Side-chain swaps in a helical minibinder against a blue light sensor protein

The target is a blue light sensor protein from Sphingopyxis bauzanensis. Its site lies toward the C-terminal end of the sequence shown, where a loop and neighbouring helices present aromatic side chains, a row of arginines and several acidic groups.

Target sequence: MEPSTLMTTFYVSQSQIPPADADSAVHDIVAKSISRNRVSQITGALMFTGEHFVQVLEGKAAEVDTVMASILADPRHDHIVVMAREKISERLFSDWDLAYSGPSRFVIRNLARLRRASSVADRRQETRWLRDLLLEFVRHNGSE

The binder has 77 residues and meets this site with two helices.

Starting design: MKKFIIEILKPLIIKLVKAITKLERVFDKGIKALEKRGDKNAEYIKEKWNEIFEKLEDILEKLYEIFFKLMREEEEE

Computed backbone of the complex, before any changes:
């Protein structure tokens, strides 16, 4: 893929952060990610369920691939599965932010279903659903 | 039908999932606060909360299954 092509990447991973350290660790991850992603013009969202990280990244292919390499090497998670890596014509996210941090029984069940999906079509639908869920969480209903 | 599913049904279900998930976080924080101060009711409240969220999760799952089935059928046409 050409380095300047607009791309999205979606991954799911298993957290290796002890529960007692989760709040401070996630805060640190978010602070560093906001700075790095702003410089690299990467947009998207991160979700942390206590057990899993879910993230979508949007940006120029070279920048997204560089950030993904750093993410893949990060020891704070493992069992990283890249569910999608696709060209896009426009961004869905206006910035990069933490979508949600906390328990989510439904999201955890969605992730299990996604990992078990046997058809390409079903996996694409599940991934699209989760991306749109992340988009809704970062959009926040304007109550701020 | 595709327009209805994508523009009405999907956003409705997604917003419901968001609301229930945010409520889950609120209760989790509340239970942890009770546990931190040693409140004797913390375990009882946690048990009842878990029972409630199991039911809510099942409802969300059924709604998701309806949406996914409808989207699959629409794409096959």
């Amino acid at each position: 893929m050409e380095p300047s092509t607009l791309m999205t990447t979606f991954y799911v991973s298993q957290s290796q952060i002890p529960p007692a350290d989760a709040d401070s660790a996630v805060h640190d991850i978010v602070a560093k990610s906001i700075s790095r992603n702003r410089v690299s013009q990467i947009t998207g969202a991160l979700m942390f369920t206590g057990e899993h990280f879910v993230q979508v990244l949007e940006g120029k292919a070279a920048e997204v691939d560089t950030v993904m390499a750093s993410i893949l090497a990060d020891p704070r998670h493992d069992h990283i599965v890249v569910m999608a890596r696709e060209k896009i014509s426009e961004r869905l996210f206006s910035d990069w932010d933490l979508a949600y941090s906390g328990p989510s029984r439904f999201v955890i069940r969605n992730l299990a279903r996604l990992r078990r999906a046997s058809s390409v079509a079903d996996r694409r639908q599940e991934t699209r659903w989760l991306r749109d869920l992340l988009l809704e969480f970062v959009r926040h209903n304007g109550s701020e | 039908m595709k327009k209805f599913i994508i523009e009405i049904l999907k956003p409705l279900i997604i917003k419901l999932v968001k609301a229930i998930t945010k409520l889950e976080r609120v209760f989790d924080k509340g239970i942890k606060a009770l546990e931190k101060r040693g409140d004797k009711n913390a375990e009882y409240i946690k048990e009842k909360w878990n029972e409630i969220f199991e039911k809510l999760e099942d409802i969300l799952e059924k709604l998701y299954e309806i949406f996914f089935k409808l989207m699959r059928e629409e794409e096959e046409e």

All structures and outcomes are computed rather than measured, with changes in binding judged by how a structure prediction model scores each interface. Each design applies its swaps to the best sequence so far, called the working design, and is compared with it. Every swap is in the binder; residues named below with numbers of 100 or more belong to the target, and all others to the binder.

The first design combines I14L and E54N. On helix 1, I14 rests against the target's W129, D132, L133 and E136, while E54 on helix 2 has no steady partner. The score is about level, and the starting sequence is kept. Leucine touches the same four residues and N54 hydrogen bonds to R105, so in this setting one aliphatic side chain seems able to replace another.

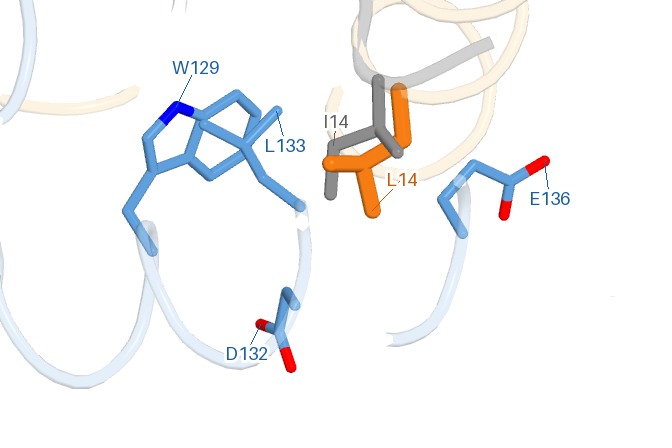
I14L beside target W129, D132, L133 and E136, with the old side chain gray, the new one orange and target residues blue. Each close-up shows one of several predicted models, with close polar atoms joined by dashes; the text goes by what most predictions agree on, which may be fewer bonds.

The second design pairs K18R with E57S. K18 lies against F137 and forms a salt bridge with E136; E57 lies against R105 and bridges to R109. By the model, this variant is far less likely to bind. It cannot be placed reliably on the target, so there are no contacts from which to explain the result.

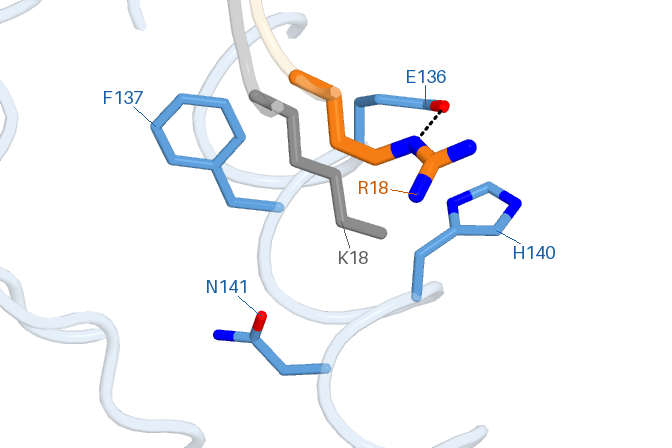
K18R with target E136, F137, H140 and N141.

T21A and E61D come next. T21 sits among Y100, S104 and F137, and E61 touches R109 while pairing with R113. The design is far inferior by the score. Alanine keeps a backbone hydrogen bond to Y100 but leaves S104, and D61 pairs with both arginines. These modest changes do not account for so large a drop.

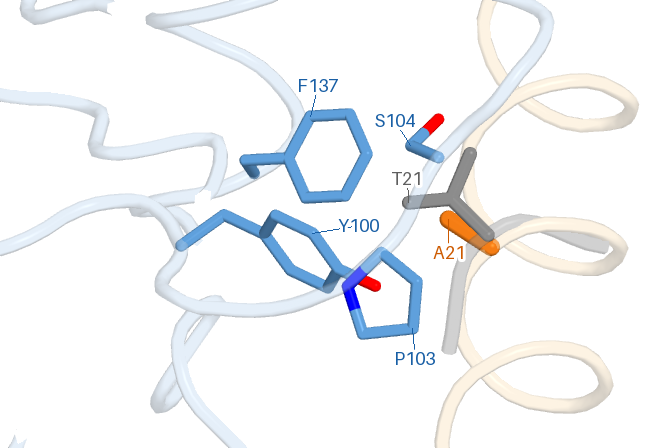
T21A with target Y100, P103, S104 and F137.

The fourth design carries R25V, F53N, M71T and R72H. R25 contacts Y100, F53 contacts R105, M71 grazes Q125, and R72 pairs with D122. The model finds binding less likely. The first three positions keep their partners, but histidine only brushes D122 and Q125. The lost salt bridge may contribute, although the four swaps cannot be separated.

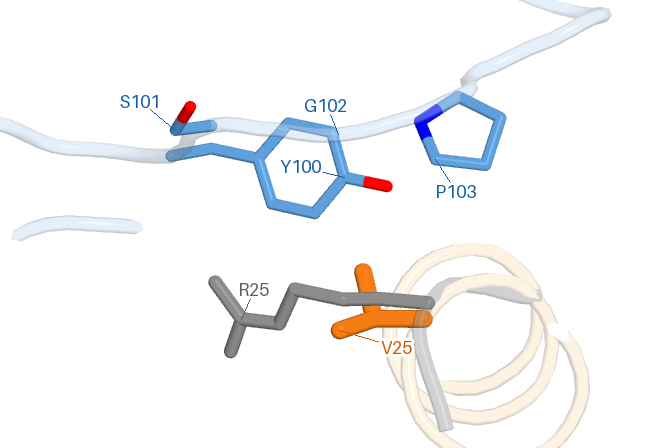
R25V with target Y100, S101, G102 and P103.

K18R is then combined with F68L, changing the lysine beside E136 and F137 and a helix 2 ring that covers D122, Q125 and E126. The model rates this variant about as likely to bind, and it is not adopted. R18 reaches H140, whereas L68 makes only glancing contacts. New packing of F67 and M71 against Q125 may compensate for the smaller side chain.

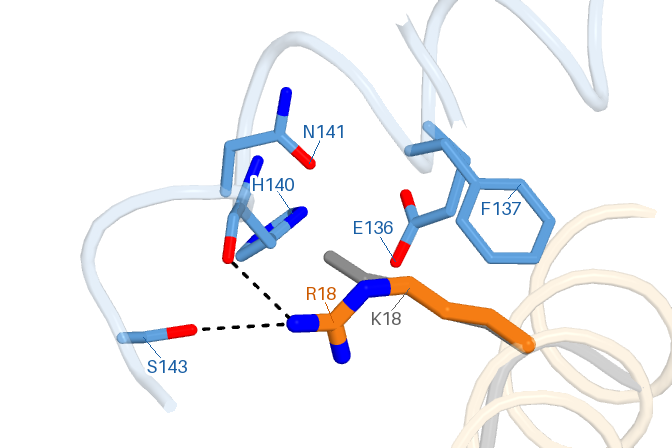
K18R with target E136, F137, H140, N141 and S143.

The sixth design brings together K18R, E57S, E61D and E65D. K18, E57 and E61 pair with E136, R109 and R113 respectively, and E65 has no stable contact. It is superior by the score and becomes the working design, with all four swaps carried forward. R18 keeps the E136 bridge and adds H140. S57 gives up its bridge, but D61 now pairs with R109 and R113, D65 with R113, and the unchanged E54 with R105 and R109. Carboxylates spread along the arginine row plausibly match its charge better. Three of these swaps appeared earlier in far inferior designs, which suggests that their value depends on the combination.

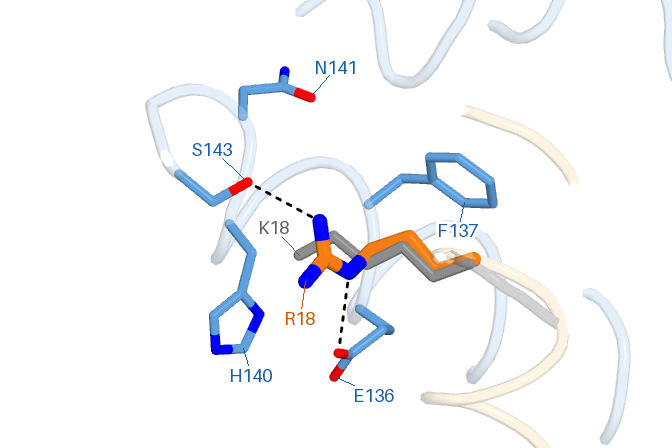
K18R shown against target E136, F137, H140, N141 and S143.

R25N and E73I follow. In the new working design, R25 lies against Y100 and P103 and hydrogen bonds to the S101 backbone; E73 has no regular partner. Binding becomes much less likely, by the model. N25 retains only Y100, and I73 remains unengaged. Asparagine is probably too short to hold the target loop as arginine does, though an effect of I73 cannot be excluded.

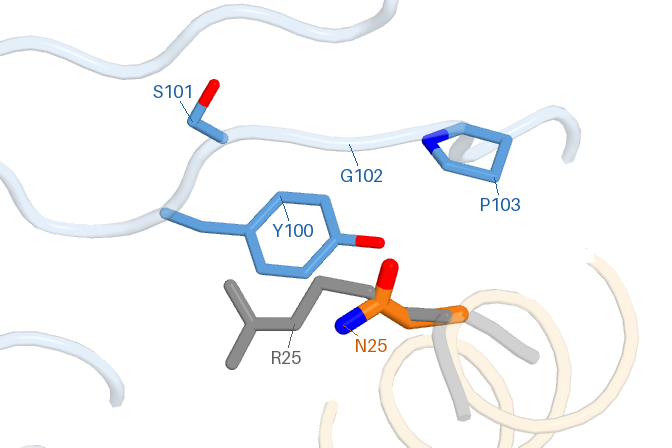
R25N with target Y100, S101, G102 and P103.

The eighth design makes the swaps E24D, E54D, S57N and R72K. E24 touches P103 and S104 and engages both the backbone and side chain of R105. E54 bridges to R105 and R109, S57 skims that same patch, and R72 pairs with D122. By the score, the result is greatly inferior. K72 preserves its bridge and N57 meets R109, but D24 keeps only the R105 bridge and D54 loses both of its own. The acids retain their charge, so lost reach is a likely cause.

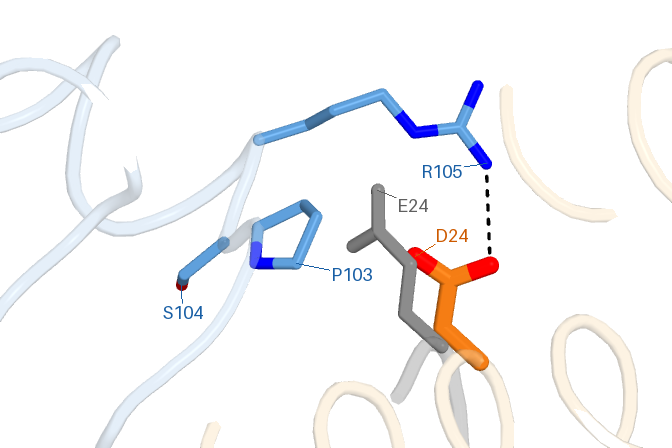
E24D with target P103, S104 and R105.

Next come I14E, D28F, F67T and F68M. I14 sits in the patch around W129 and L133, D28 touches P103, F67 touches W129, and F68 spans D122, Q125 and E126. The model makes this design far less likely to bind. The binder shifts, E14 leaves the patch, and K10 loses W129 and D132. A carboxylate probably fits poorly on a hydrophobic surface flanked by acids, although two aromatic rings are also removed from helix 2.

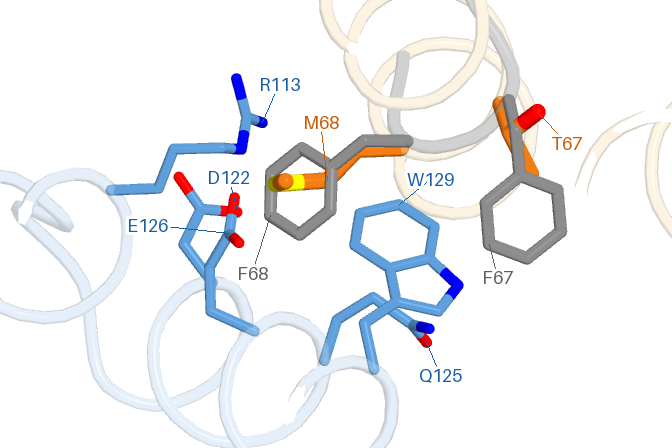
F68M and F67T with target R113, D122, Q125, E126 and W129, the old binder superimposed on the new pose.

The tenth design introduces L60M and D61Q, where L60 leans on F106 and D61 pairs with R109 and R113. It proves inferior by the score. Methionine still meets F106, but neutral glutamine makes only faint contacts. The missing charge beside the arginines is the more evident explanation.

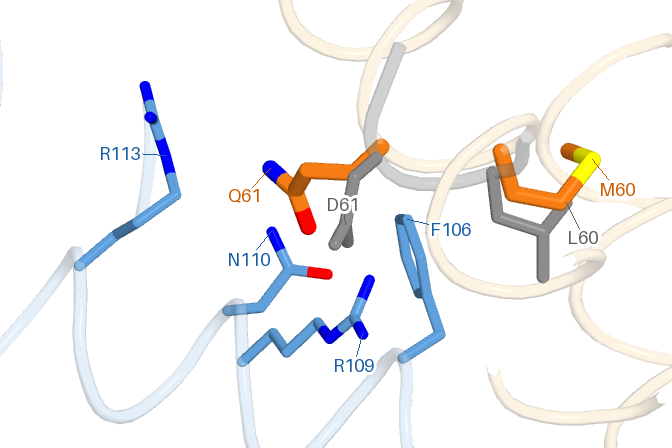
D61Q and L60M with target F106, R109, N110 and R113.

E54D and F68Y alter the acid that bridges R105 and R109 and the ring over D122, Q125 and E126. The variant is much less likely to bind, according to the model. D54 holds only R105. Y68 hydrogen bonds to A121 and D122 but leaves E126, and on the other helix I14 loses D132 and L133. The new hydrogen bonds apparently do not make up for the shorter acid and altered packing.

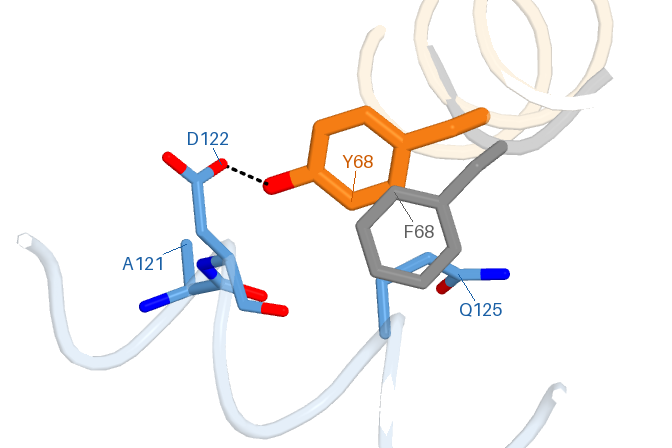
F68Y with target A121, D122 and Q125, the old binder superimposed on the new pose.

The twelfth design contains K15E, Y64F, D65W and E75A. K15 pairs with E136 and D65 with R113; Y64 lies among F106, R113 and W129, and E75 grazes Q125. The score marks it as far inferior. Both salt bridges disappear, R18 also loses its bridge to E136, and F64 exchanges F106 for E126. Poorer charge matching on both helices is a reasonable reading.

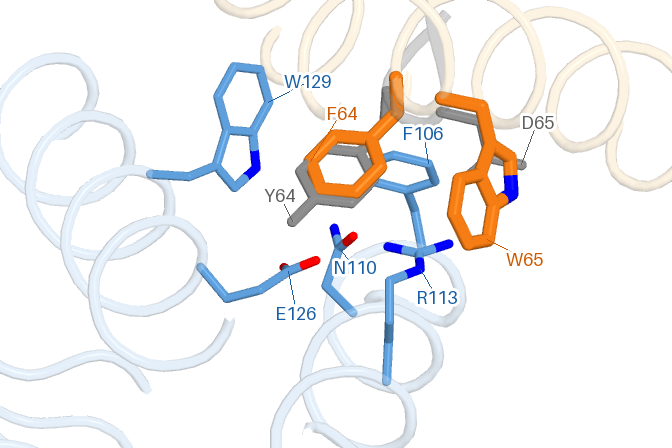
Y64F and D65W with target F106, N110, R113, E126 and W129.

I14K, R25Q, E54N and S57N are tried together. I14 occupies the W129 and L133 patch, R25 holds the loop, E54 pairs with R105 and R109, and S57 lightly meets those arginines and F106. This design is less likely to bind, by the model. K14 bridges to D132 but leaves L133 and E136, Q25 loses P103, and N54 offers R105 just a hydrogen bond. These losses seem to outweigh the closer contacts made by N57.

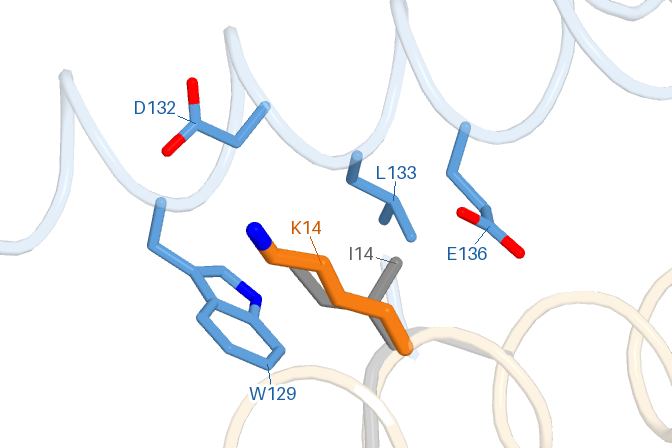
I14K with target W129, D132, L133 and E136.

The fourteenth design combines R25T and F67M, replacing the arginine on Y100, S101 and P103 and the phenylalanine on W129. It is markedly inferior by the score. Neither new side chain stays in contact with the target, so the large drop may reflect lost support at both ends of the site.

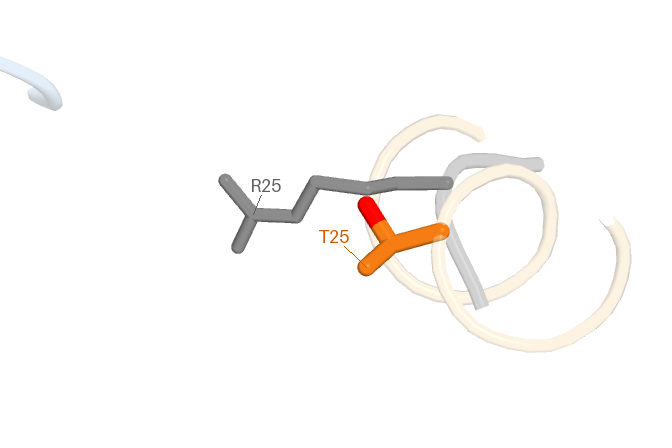
R25T, with the old binder superimposed on the new pose and no target residue near enough to draw.

T21A is now paired with W49V. T21 contacts Y100, S104 and F137, with hydrogen bonds to the first two, while W49 on helix 2 has no lasting target contact. The model judges this variant more likely to bind, and both swaps enter the working design. A21 keeps F137 and the backbone bond to Y100 but loses S104, and V49 gains no partner. The contacts do not explain the gain, and neither swap can be credited alone.

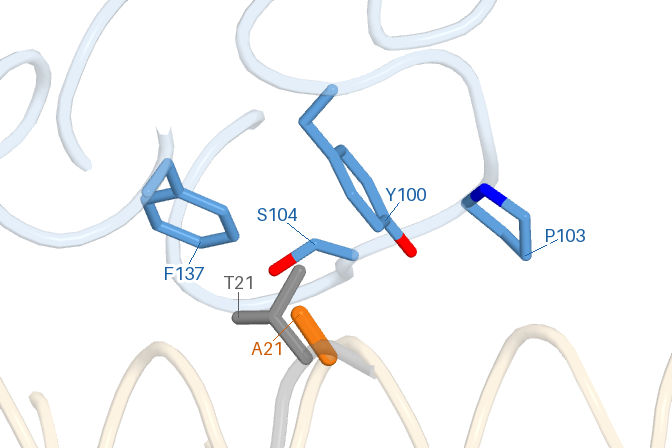
T21A shown against target Y100, P103, S104 and F137.

The sixteenth design applies I14L and N50D. I14 still rests on W129, D132, L133 and E136, and N50 hydrogen bonds to R105. The outcome is far inferior by the score. D50 forms a salt bridge with R105, but L14 loses L133 and E136, and A21 loses its bond to Y100. Leucine kept all its contacts in the first design, so the problem may lie with D50 or with how leucine fits this altered background.

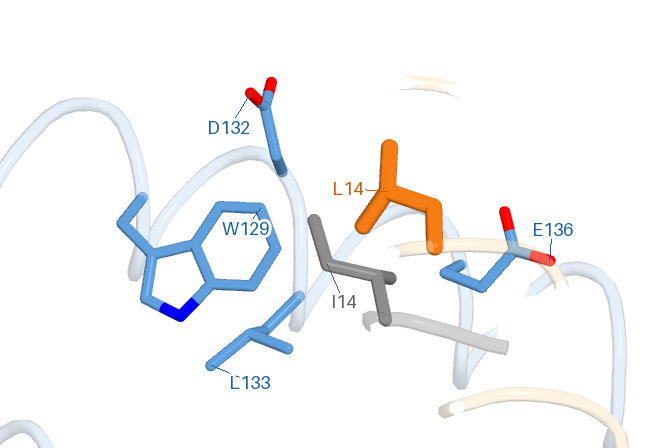
I14L with target W129, D132, L133 and E136.

The best design overall is the fifteenth, which differs from the start by K18R, T21A, W49V, E57S, E61D and E65D. It is superior to the start by the score, and its interface is predicted with confidence.

Final design: MKKFIIEILKPLIIKLVRAIAKLERVFDKGIKALEKRGDKNAEYIKEKVNEIFEKLSDILDKLYDIFFKLMREEEEE

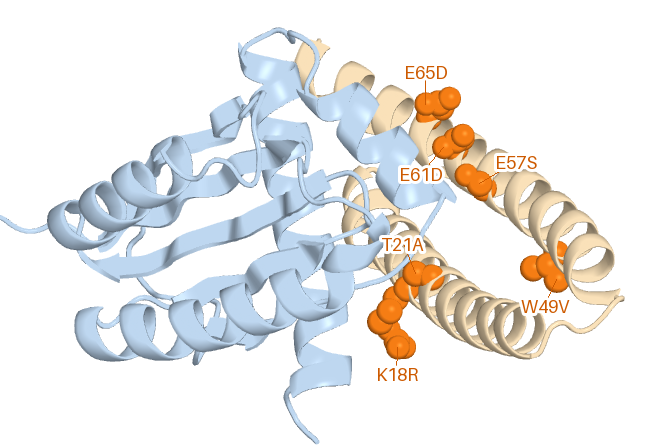
The final complex, with the target pale blue, the binder pale orange and side chains that differ from the start as orange spheres.

Against this target, the predictions favor a hydrophobic centre bordered by matched charges. Aliphatic side chains at binder positions 13, 14, 17 and 60 and aromatic rings at 64 and 67 cover the target's F106, W129 and L133, with F68 extending the packing toward Q125. Long acids at 24 and 54 face R105, while aspartates at 61 and 65 face R109 and R113. Basic residues at 10, 15, 18 and 72 meet D132, E136 and D122, and arginine at 25 holds the loop from Y100 to P103. Small residues at 21 and 57 are favored only alongside particular other swaps.

Because every design changes several positions, the cautions are inferences. The predictions disfavor designs that put a charge at 14, shorten the side chain at 25, use aspartate at 24 or 54, neutralize 61 or 65, or remove the ring at 67.